# Side-chain edits in a nanobody against a Microgenomates carrier domain-containing protein

Target, a carrier domain-containing protein from the Microgenomates group (possibly a single domain of it): MDQTAQSIYKRIAEIVSEVTGSELSDVTPSADLHEDLGMSEIEIAMLVSHIEDEFEILLPKREVKRMMNVFEPVRVANLVELVLEEV

Starting binder, a nanobody (VHH): QVQLVETGGGLVQAGGSLRLSCAASGNTISNYFMGWYRQAPGKQRELVAAISSSGETKYADSVQGRFTISRDNAKNAVYLQMNSLTPEDTAVYFCNAFNFDDDNTDTIERYWGQGTQVTVSS

Predicted structure:
């Protein structure tokens, strides 16, 4: 993971930890938002809002809907890649 | 377009209470996720509380049990009741609205208010 991706991952992990109450060490790049972190719809909405404000970006609606879909795996690393594409 | 205006900020003694209001105009907010953020001088803006369109709520750990977010769709407004305030709650508080269910746009609708200052003196 390059320095920019690592920086984004660090901030995303901190935001996820704040939103969910999870230990920061549990928010690994491979952690699934639903199965591993147990994020609810409101928690994902909070995460998206924080990311868009922090990184001054607009996440595509399709990707946010994908994050809300409990049947679609979404890992922290996938979110890092999504943010990298938008910055 | 949605416009958000925060009111209710001010100076309050530690241990006191304050109620923030966020009035929305331009569209109804009943289908929006609403939230309150705050930003203290020299710090990043942080999420304080959020409420979904269905009424589910979530709070930052630092305010859990002291703050209550609520919505009144008839008045097109969202509120933040803040109790047991400490100087660490001093910040500009921002209202946020977002909606991802609108089929008329490719991006999420997201709006911010201009903020209201809350100052808690010891």
């Amino acid at each position: 993971m390059d320095q920019t991706a690592q920086s984004i991952y660090k901030r995303i992990a901190e935001i996820v930890s704040e939103v969910t109450g999870s230990e920061l060490s549990d928010v690994t790049p491979s952690a699934d938002l639903h199965e591993d972190l147990g994020m609810s719809e409101i928690e994902i909405a909070m995460l998206v809002s924080h990311i868009e404000d922090e990184f001054e970006i607009l996440l595509p609606k399709r990707e946010v809907k994908r994050m809300m879909n409990v049947f679609e795996p979404v890992r922290v690393a996938n979110l890092v890649e999504l943010v990298l594409e938008e910055v | 377009q949605v416009q958000l205006v925060e009111t209710g900020g001010g100076l309050v003694q530690a241990g006191g209470s304050l109620r923030l209001s966020c009035a929305a105009s331009g569209n109804t907010i009943s289908n929006y996720f609403m939230g309150w953020y705050r930003q203290a001088p020299g710090k990043q803006r942080e999420l304080v509380a959020a409420i979904s369109s269905s009424g589910e709520t979530k709070y930052a750990d630092s305010v859990q049990g002291r703050f209550t977010i609520s919505r009144d769709n008839a008045k097109n407004a969202v509120y933040l009741q803040m109790n047991s305030l400490t100087p660490e709650d001093t910040a500009v508080y921002f209202c946020n609205a977002f909606n991802f269910d609108d089929d008329n746009t490719d991006t999420i609708e997201r709006y911010w208010g201009q903020g209201t200052q809350v100052t808690v003196s010891s």

The site was largely helical. Target residues I42, A45 and M46 formed a nonpolar patch flanked by acidic E41 and E43, with V64 and M68 nearby, beside K61. The starting binder covered the patch with CDR1, CDR2 and framework residues, while CDR3 extended toward K61. Numbering is sequential along each chain and follows no antibody scheme.

None of these binders was made or assayed, and all structures and binding effects were computed. Each variant was built on, and compared with, the best design up to that point, called the parent.

## CDR2 and the middle of CDR3

The edit E56W was made in CDR2, and the predicted outcome was a decline in binding. Binder E56 had hydrogen-bonded to target S40 and rested against I42, whereas the tryptophan variant could not be placed reliably on the target. A bulky indole may have been a poor substitute for a flexible hydrogen-bond acceptor.

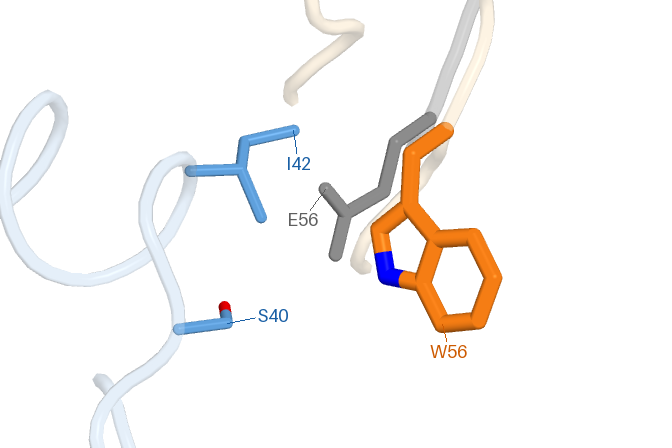
E56W beside target S40 and I42, with the old side chain in gray, the new one in orange and target residues in blue. Here and below, any dashes link polar atoms that lie close in one sampled model; some don't hold up in repeat predictions, and the text doesn't count them.

Relative to the parent, T105I in CDR3 was predicted to bind worse. Binder T105 had hydrogen-bonded through its backbone to target K61, and the variant had no dependable binding geometry. Isoleucine has the same backbone groups, so that contact alone did not explain the decline. Losing the hydroxyl may have unsettled the loop.

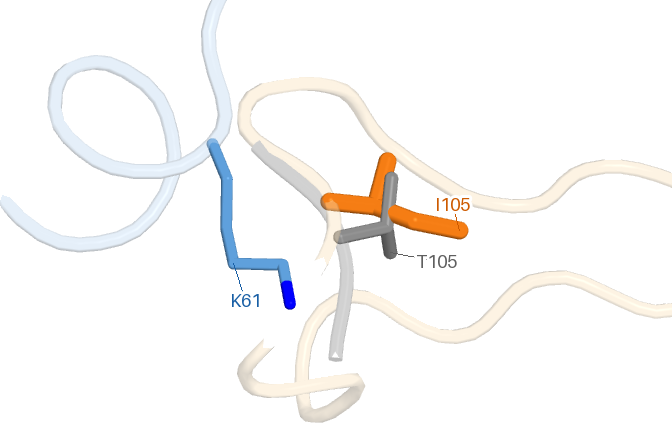
T105I next to target K61.

By the model's reckoning, the CDR3 variant F100D/T105D was a weaker binder than the parent. Binder F100 had lain against target M68 and T105 had bonded to K61, but the variant's placement was uncertain. A carboxylate would be expected to suit a methionine neighbor poorly, although the effects of the two edits could not be separated.

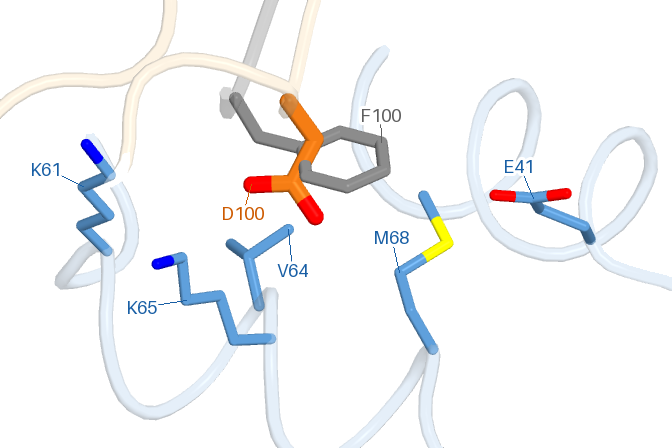
F100D among target E41, K61, V64, K65 and M68.

K58R/F98G, in CDR2 and CDR3 respectively, produced weaker predicted binding. Binder K58 had formed a salt bridge with target E43, hydrogen-bonded to the V19 backbone and lain along I42 and M46, while F98 had covered A45. No trustworthy complex emerged. Arginine kept the charge in a broader group and glycine removed a whole side chain, so either could have been responsible.

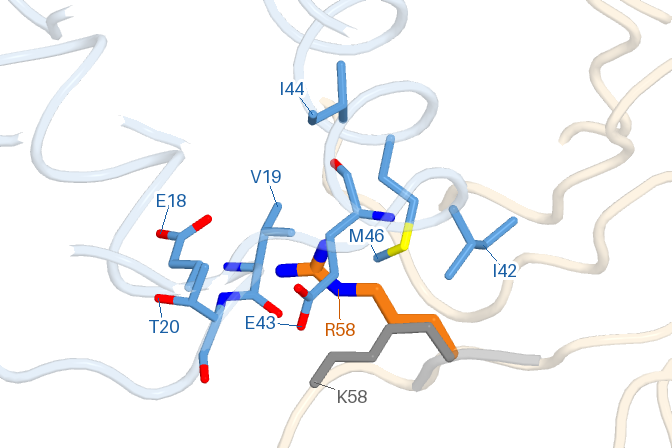
K58R, with the variant laid onto the parent's pose, near target V19, I42, E43 and M46.

With E56S in CDR2, the binder's modelled hold on the target was looser, and its position on the target was poorly defined. Serine can hydrogen-bond, but may have been too short to reproduce glutamate's contacts with target S40 and I42. Both a larger and a smaller replacement had now fared worse, suggesting that glutamate's particular reach and chemistry mattered.

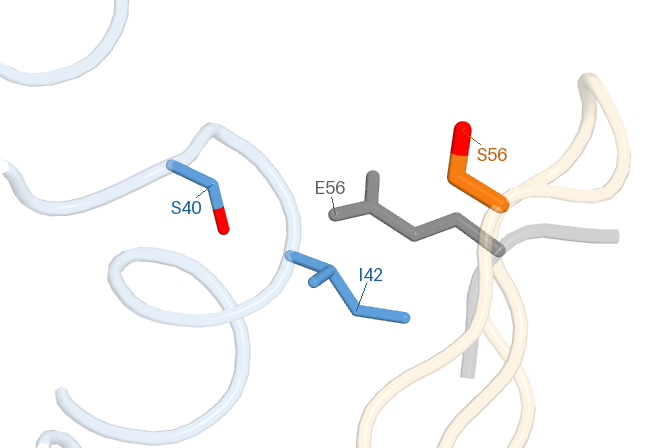
E56S beside target S40 and I42.

The edits K58I/F100I were made in CDR2 and CDR3, and the predicted outcome was a large improvement. Binder I58 gave up the lysine's salt bridge and hydrogen bond but still lay against target I42 and E43. I100 touched target K61, V64, K65 and M68, where phenylalanine had reached only M68. Elsewhere, binder F33 gained contact with M68, framework Y37 shifted from target S49 to M46, and D106 lost its backbone bond to K61.

Branched aliphatic side chains plausibly fitted these surfaces well, including the hydrocarbon portions of the charged residues, but neither edit was tested alone. K58I/F100I became the parent.

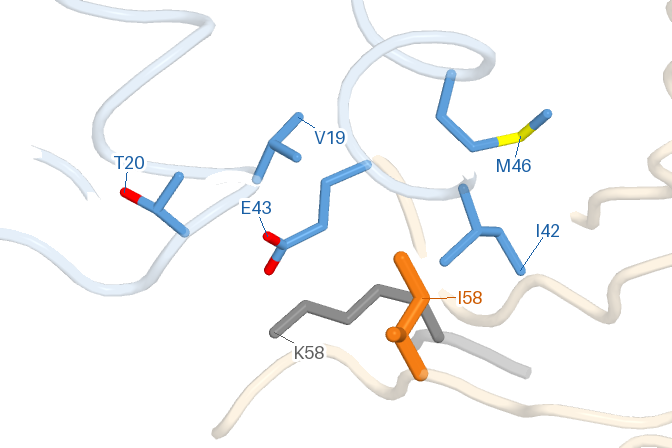
K58I near target V19, T20, I42, E43 and M46.

## The start of CDR3 and the CDR1 face

Relative to the parent, D101E in CDR3 was predicted to bind about the same. Binder D101 had only grazed target K61, and the longer glutamate came near the like charge of target E41. Neither made a clearly favorable contact, consistent with a peripheral position. The edit was not kept.

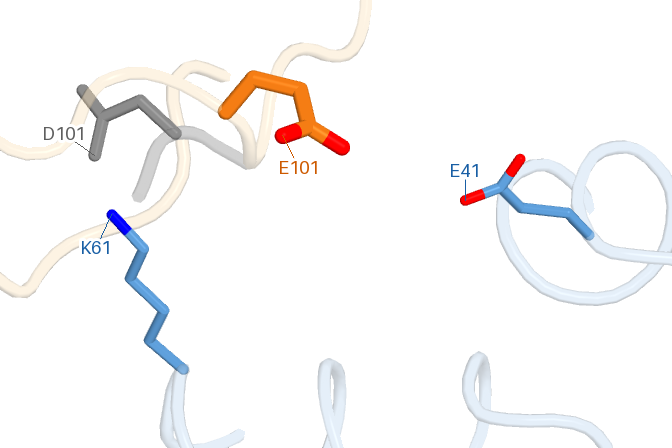
D101E with target E41 and K61.

By the model's reckoning, the CDR3 variant F98R was about as good a binder as the parent. Binder F98 had contacted target A45, V48 and M68, whereas arginine hydrogen-bonded to S49. Binder N99 and T105 gained hydrogen bonds to target K61, but Y37 lost its contacts with target M46 and H50, and E56 approached the like-charged target E41. Polar gains may have offset the lost packing. The parent retained F98.

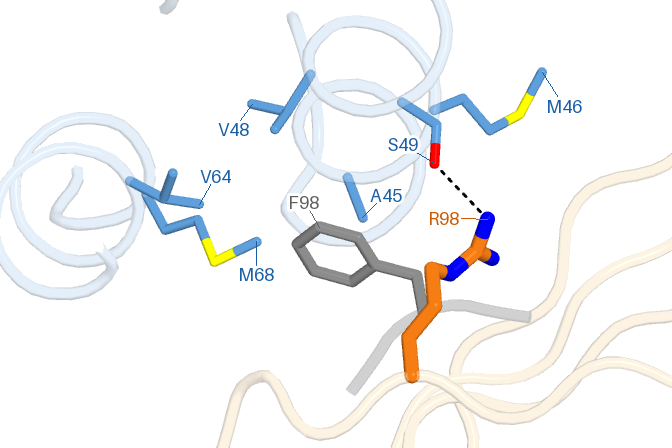
F98R among target A45, M46, V48, S49, V64 and M68.

G35T/I58R, in CDR1 and CDR2, produced much weaker predicted binding, with no reliable arrangement of the two chains. Binder G35 had been in marginal contact with target M46, and I58 had lain against I42 and E43. Threonine may have crowded a tight spot, or arginine may have fitted poorly despite the nearby acid. Both variants containing R58 had declined, but each carried a second edit.

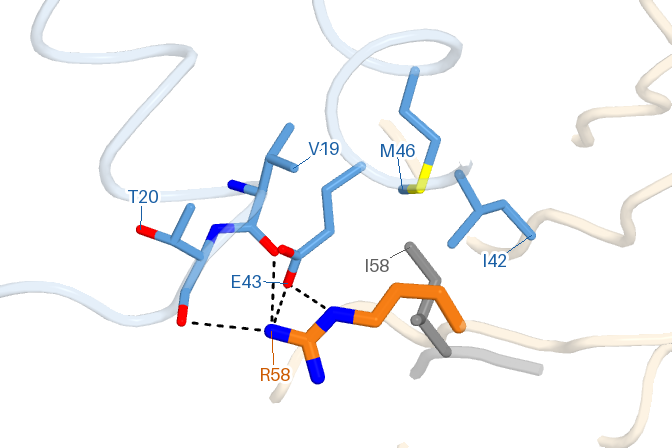
I58R near target V19, T20, I42, E43 and M46.

With F33N in CDR1, the modelled hold on the target was far looser. The ring of binder F33 had spread across target E41, I42, A45 and M68, and the asparagine variant could not be positioned with confidence. A small polar amide was probably unable to cover this mostly nonpolar surface.

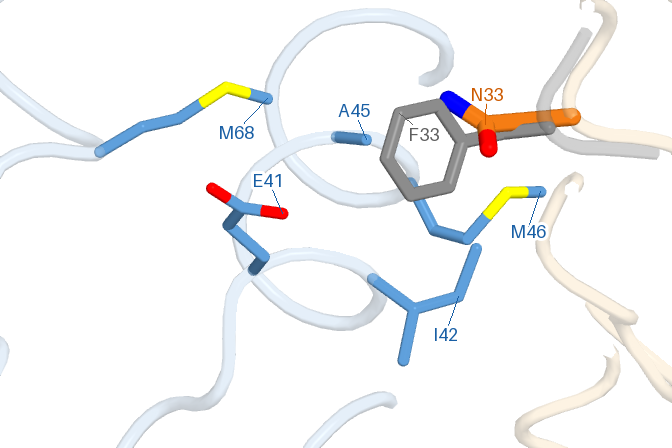
F33N with target E41, I42, A45, M46 and M68.

## The target loop and the helix bearing I42 and M46

The edit T107V was made in CDR3, and the predicted outcome was an improvement. Binder T107 had only brushed target K61, whereas valine settled against L58 in the target's loop. Exchanging a hydroxyl for a methyl preserved the shape and probably suited the leucine better.

Elsewhere, binder S52 met target I42, E56 re-formed its hydrogen bond to S40, and F98 reached M46. Binder F33 lost contact with M68, and Y37 with M46. T107V was added to the parent.

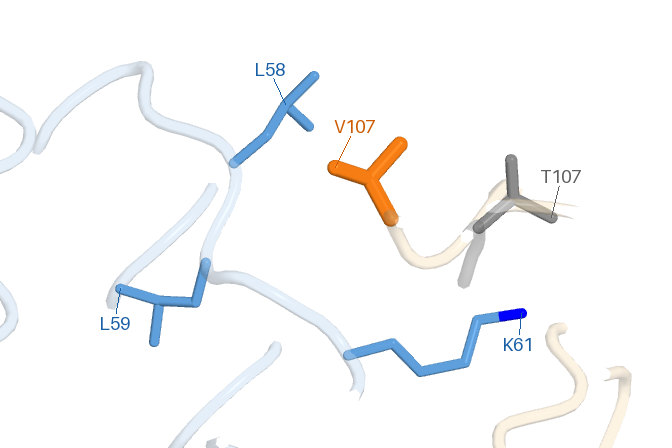
T107V beside target L58, L59 and K61.

Relative to the parent, F33M in CDR1 was predicted to bind worse. Methionine kept the ring's contacts with target E41 and I42 but missed A45. Binder Y37 returned to target M46, while E56 lost S40 and I42, and F98 lost M46. A flexible nonpolar chain apparently could not stand in for the broad, flat ring.

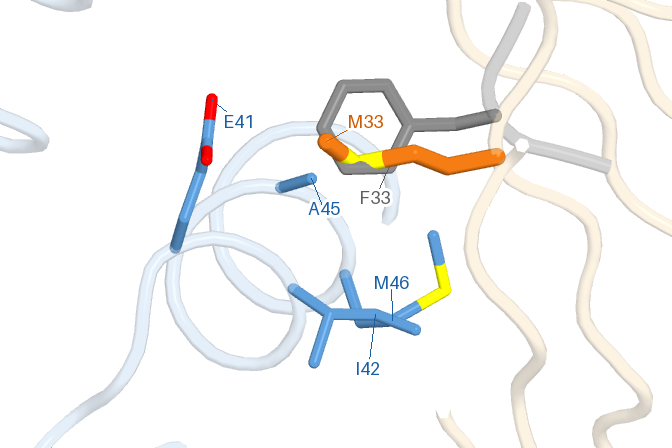
F33M with target E41, I42, A45 and M46.

By the model's reckoning, the F33V variant was a weaker binder than the parent. Valine touched target I42, A45 and M46 but not E41. Despite new contacts for binder Y37, F98 and I100, the E56 bond to target S40 and the F98 contact with M46 again disappeared, as did a T105 bond to K61. Together, the replacements at position 33 suggested that nonpolar character preserved a defined complex, while the ring's breadth gave the better fit.

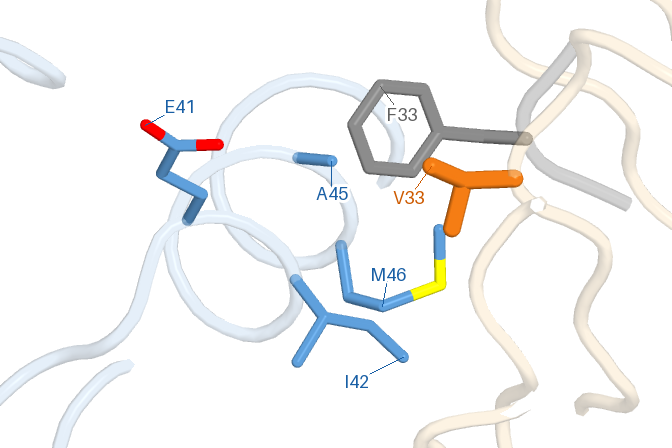
F33V with target E41, I42, A45 and M46.

A50H in CDR2 produced tighter predicted binding. Binder A50 had touched target I42 and M46, whereas histidine touched only M46. Binder S52 also left I42, and framework R45 lost its salt bridge with target D53. These contacts did not account for the gain, although an imidazole ring may have offered the methionine more surface than a methyl group. A50H was carried forward.

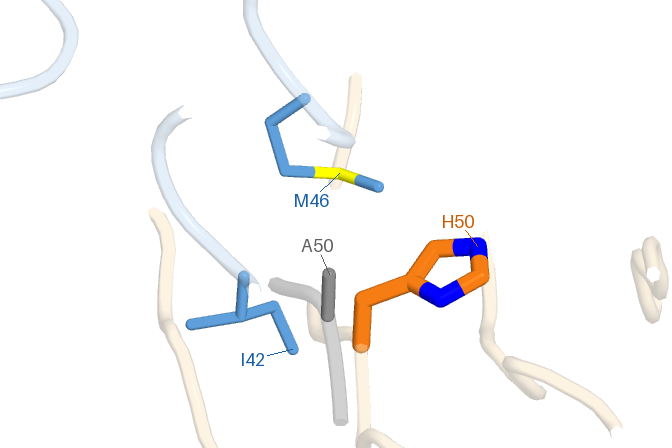
A50H beside target I42 and M46.

## Nonpolar positions along CDR3

With F98I, the modelled hold on the target was far looser. Binder F98 had rested on target A45 and M46, but isoleucine only skimmed A45 and S49. Binder H50 and S52 gained contact with target I42, I58 lost E43, and R110 traded its hydrogen bond to S49 for a salt bridge with D53. Since arginine had been tolerated in an earlier parent, reach may have mattered more here than hydrophobicity. F98 was retained.

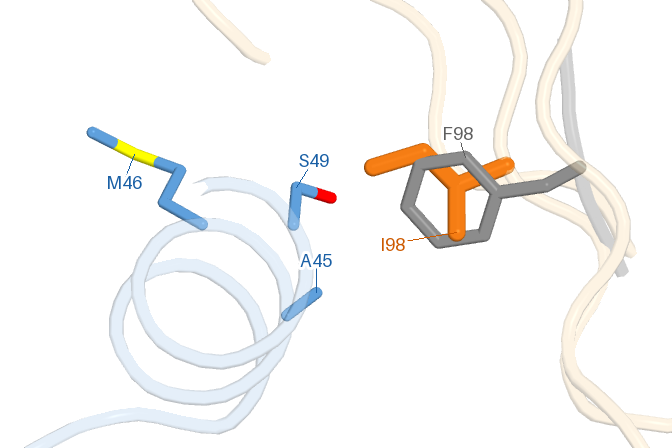
F98I with target A45, M46 and S49.

The edit I100M was made, and the predicted outcome was a decline. Both side chains contacted target V64 and M68, but the variant lost the salt bridge between binder D103 and target K65. The stiffer, branched isoleucine may have held the adjoining loop in a better position, so it stayed in the parent.

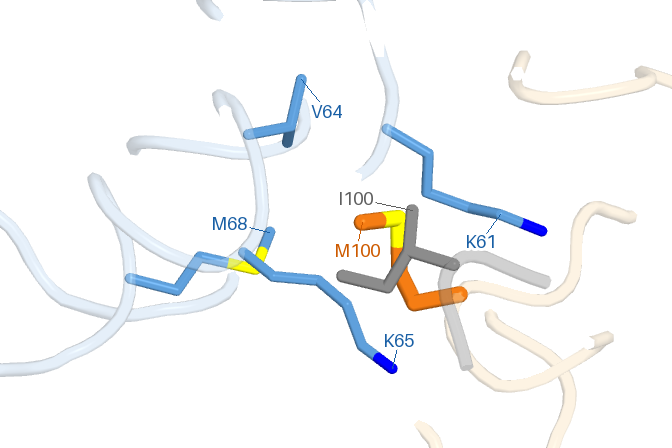
I100M among target K61, V64, K65 and M68.

Relative to the parent, I108Y was predicted to bind much worse. Binder I108 had sat against target V64, and the tyrosine variant yielded no credible complex. The larger phenolic ring probably did not fit the space occupied by isoleucine.

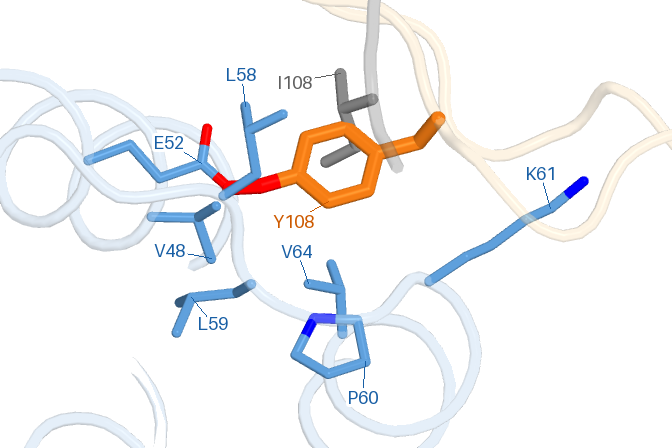
I108Y surrounded by target V48, E52, L58, L59, P60, K61 and V64.

## The interface as a whole

The best design was A50H/K58I/F100I/T107V. It was predicted to bind far better than the starting nanobody, and its interface was modelled with confidence.

Final binder: QVQLVETGGGLVQAGGSLRLSCAASGNTISNYFMGWYRQAPGKQRELVAHISSSGETIYADSVQGRFTISRDNAKNAVYLQMNSLTPEDTAVYFCNAFNIDDDNTDVIERYWGQGTQVTVSS

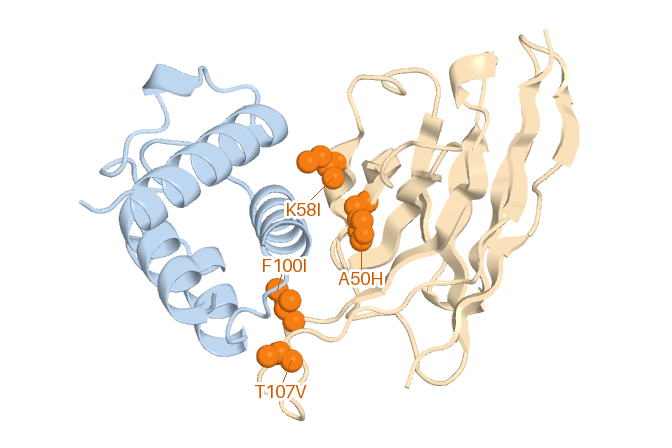
The final complex, with the target in pale blue, the binder in pale orange and side chains that differ from the start as orange spheres.

On the target's I42/A45/M46 patch, the predictions favored broad coverage: phenylalanine at binder position 33, a long-reaching side chain such as phenylalanine at 98, and histidine at 50, beside framework L47. They favored branched aliphatic residues around it, with binder I58 on target I42, E43 and M46, I100 on V64 and M68, V107 on L58, and I108 on V64. The gain from I58 and I100 was established only for the pair.

Polar contacts completed the modelled interface. Binder E56 bonded to target S40, the backbones of D102, T105 and D106 to K61, D103 to K65, and R110 to S49 and E52. The predictions favored keeping E56 and T105, and argued against smaller or more flexible residues at 33, isoleucine at 98, methionine at 100 and a bulky aromatic at 108. Aspartate at 100 and 105, arginine at 58, glycine at 98 and threonine at 35 were disfavored only in paired edits. Overall, side chains that fitted the target's nonpolar surfaces were favored over added charge.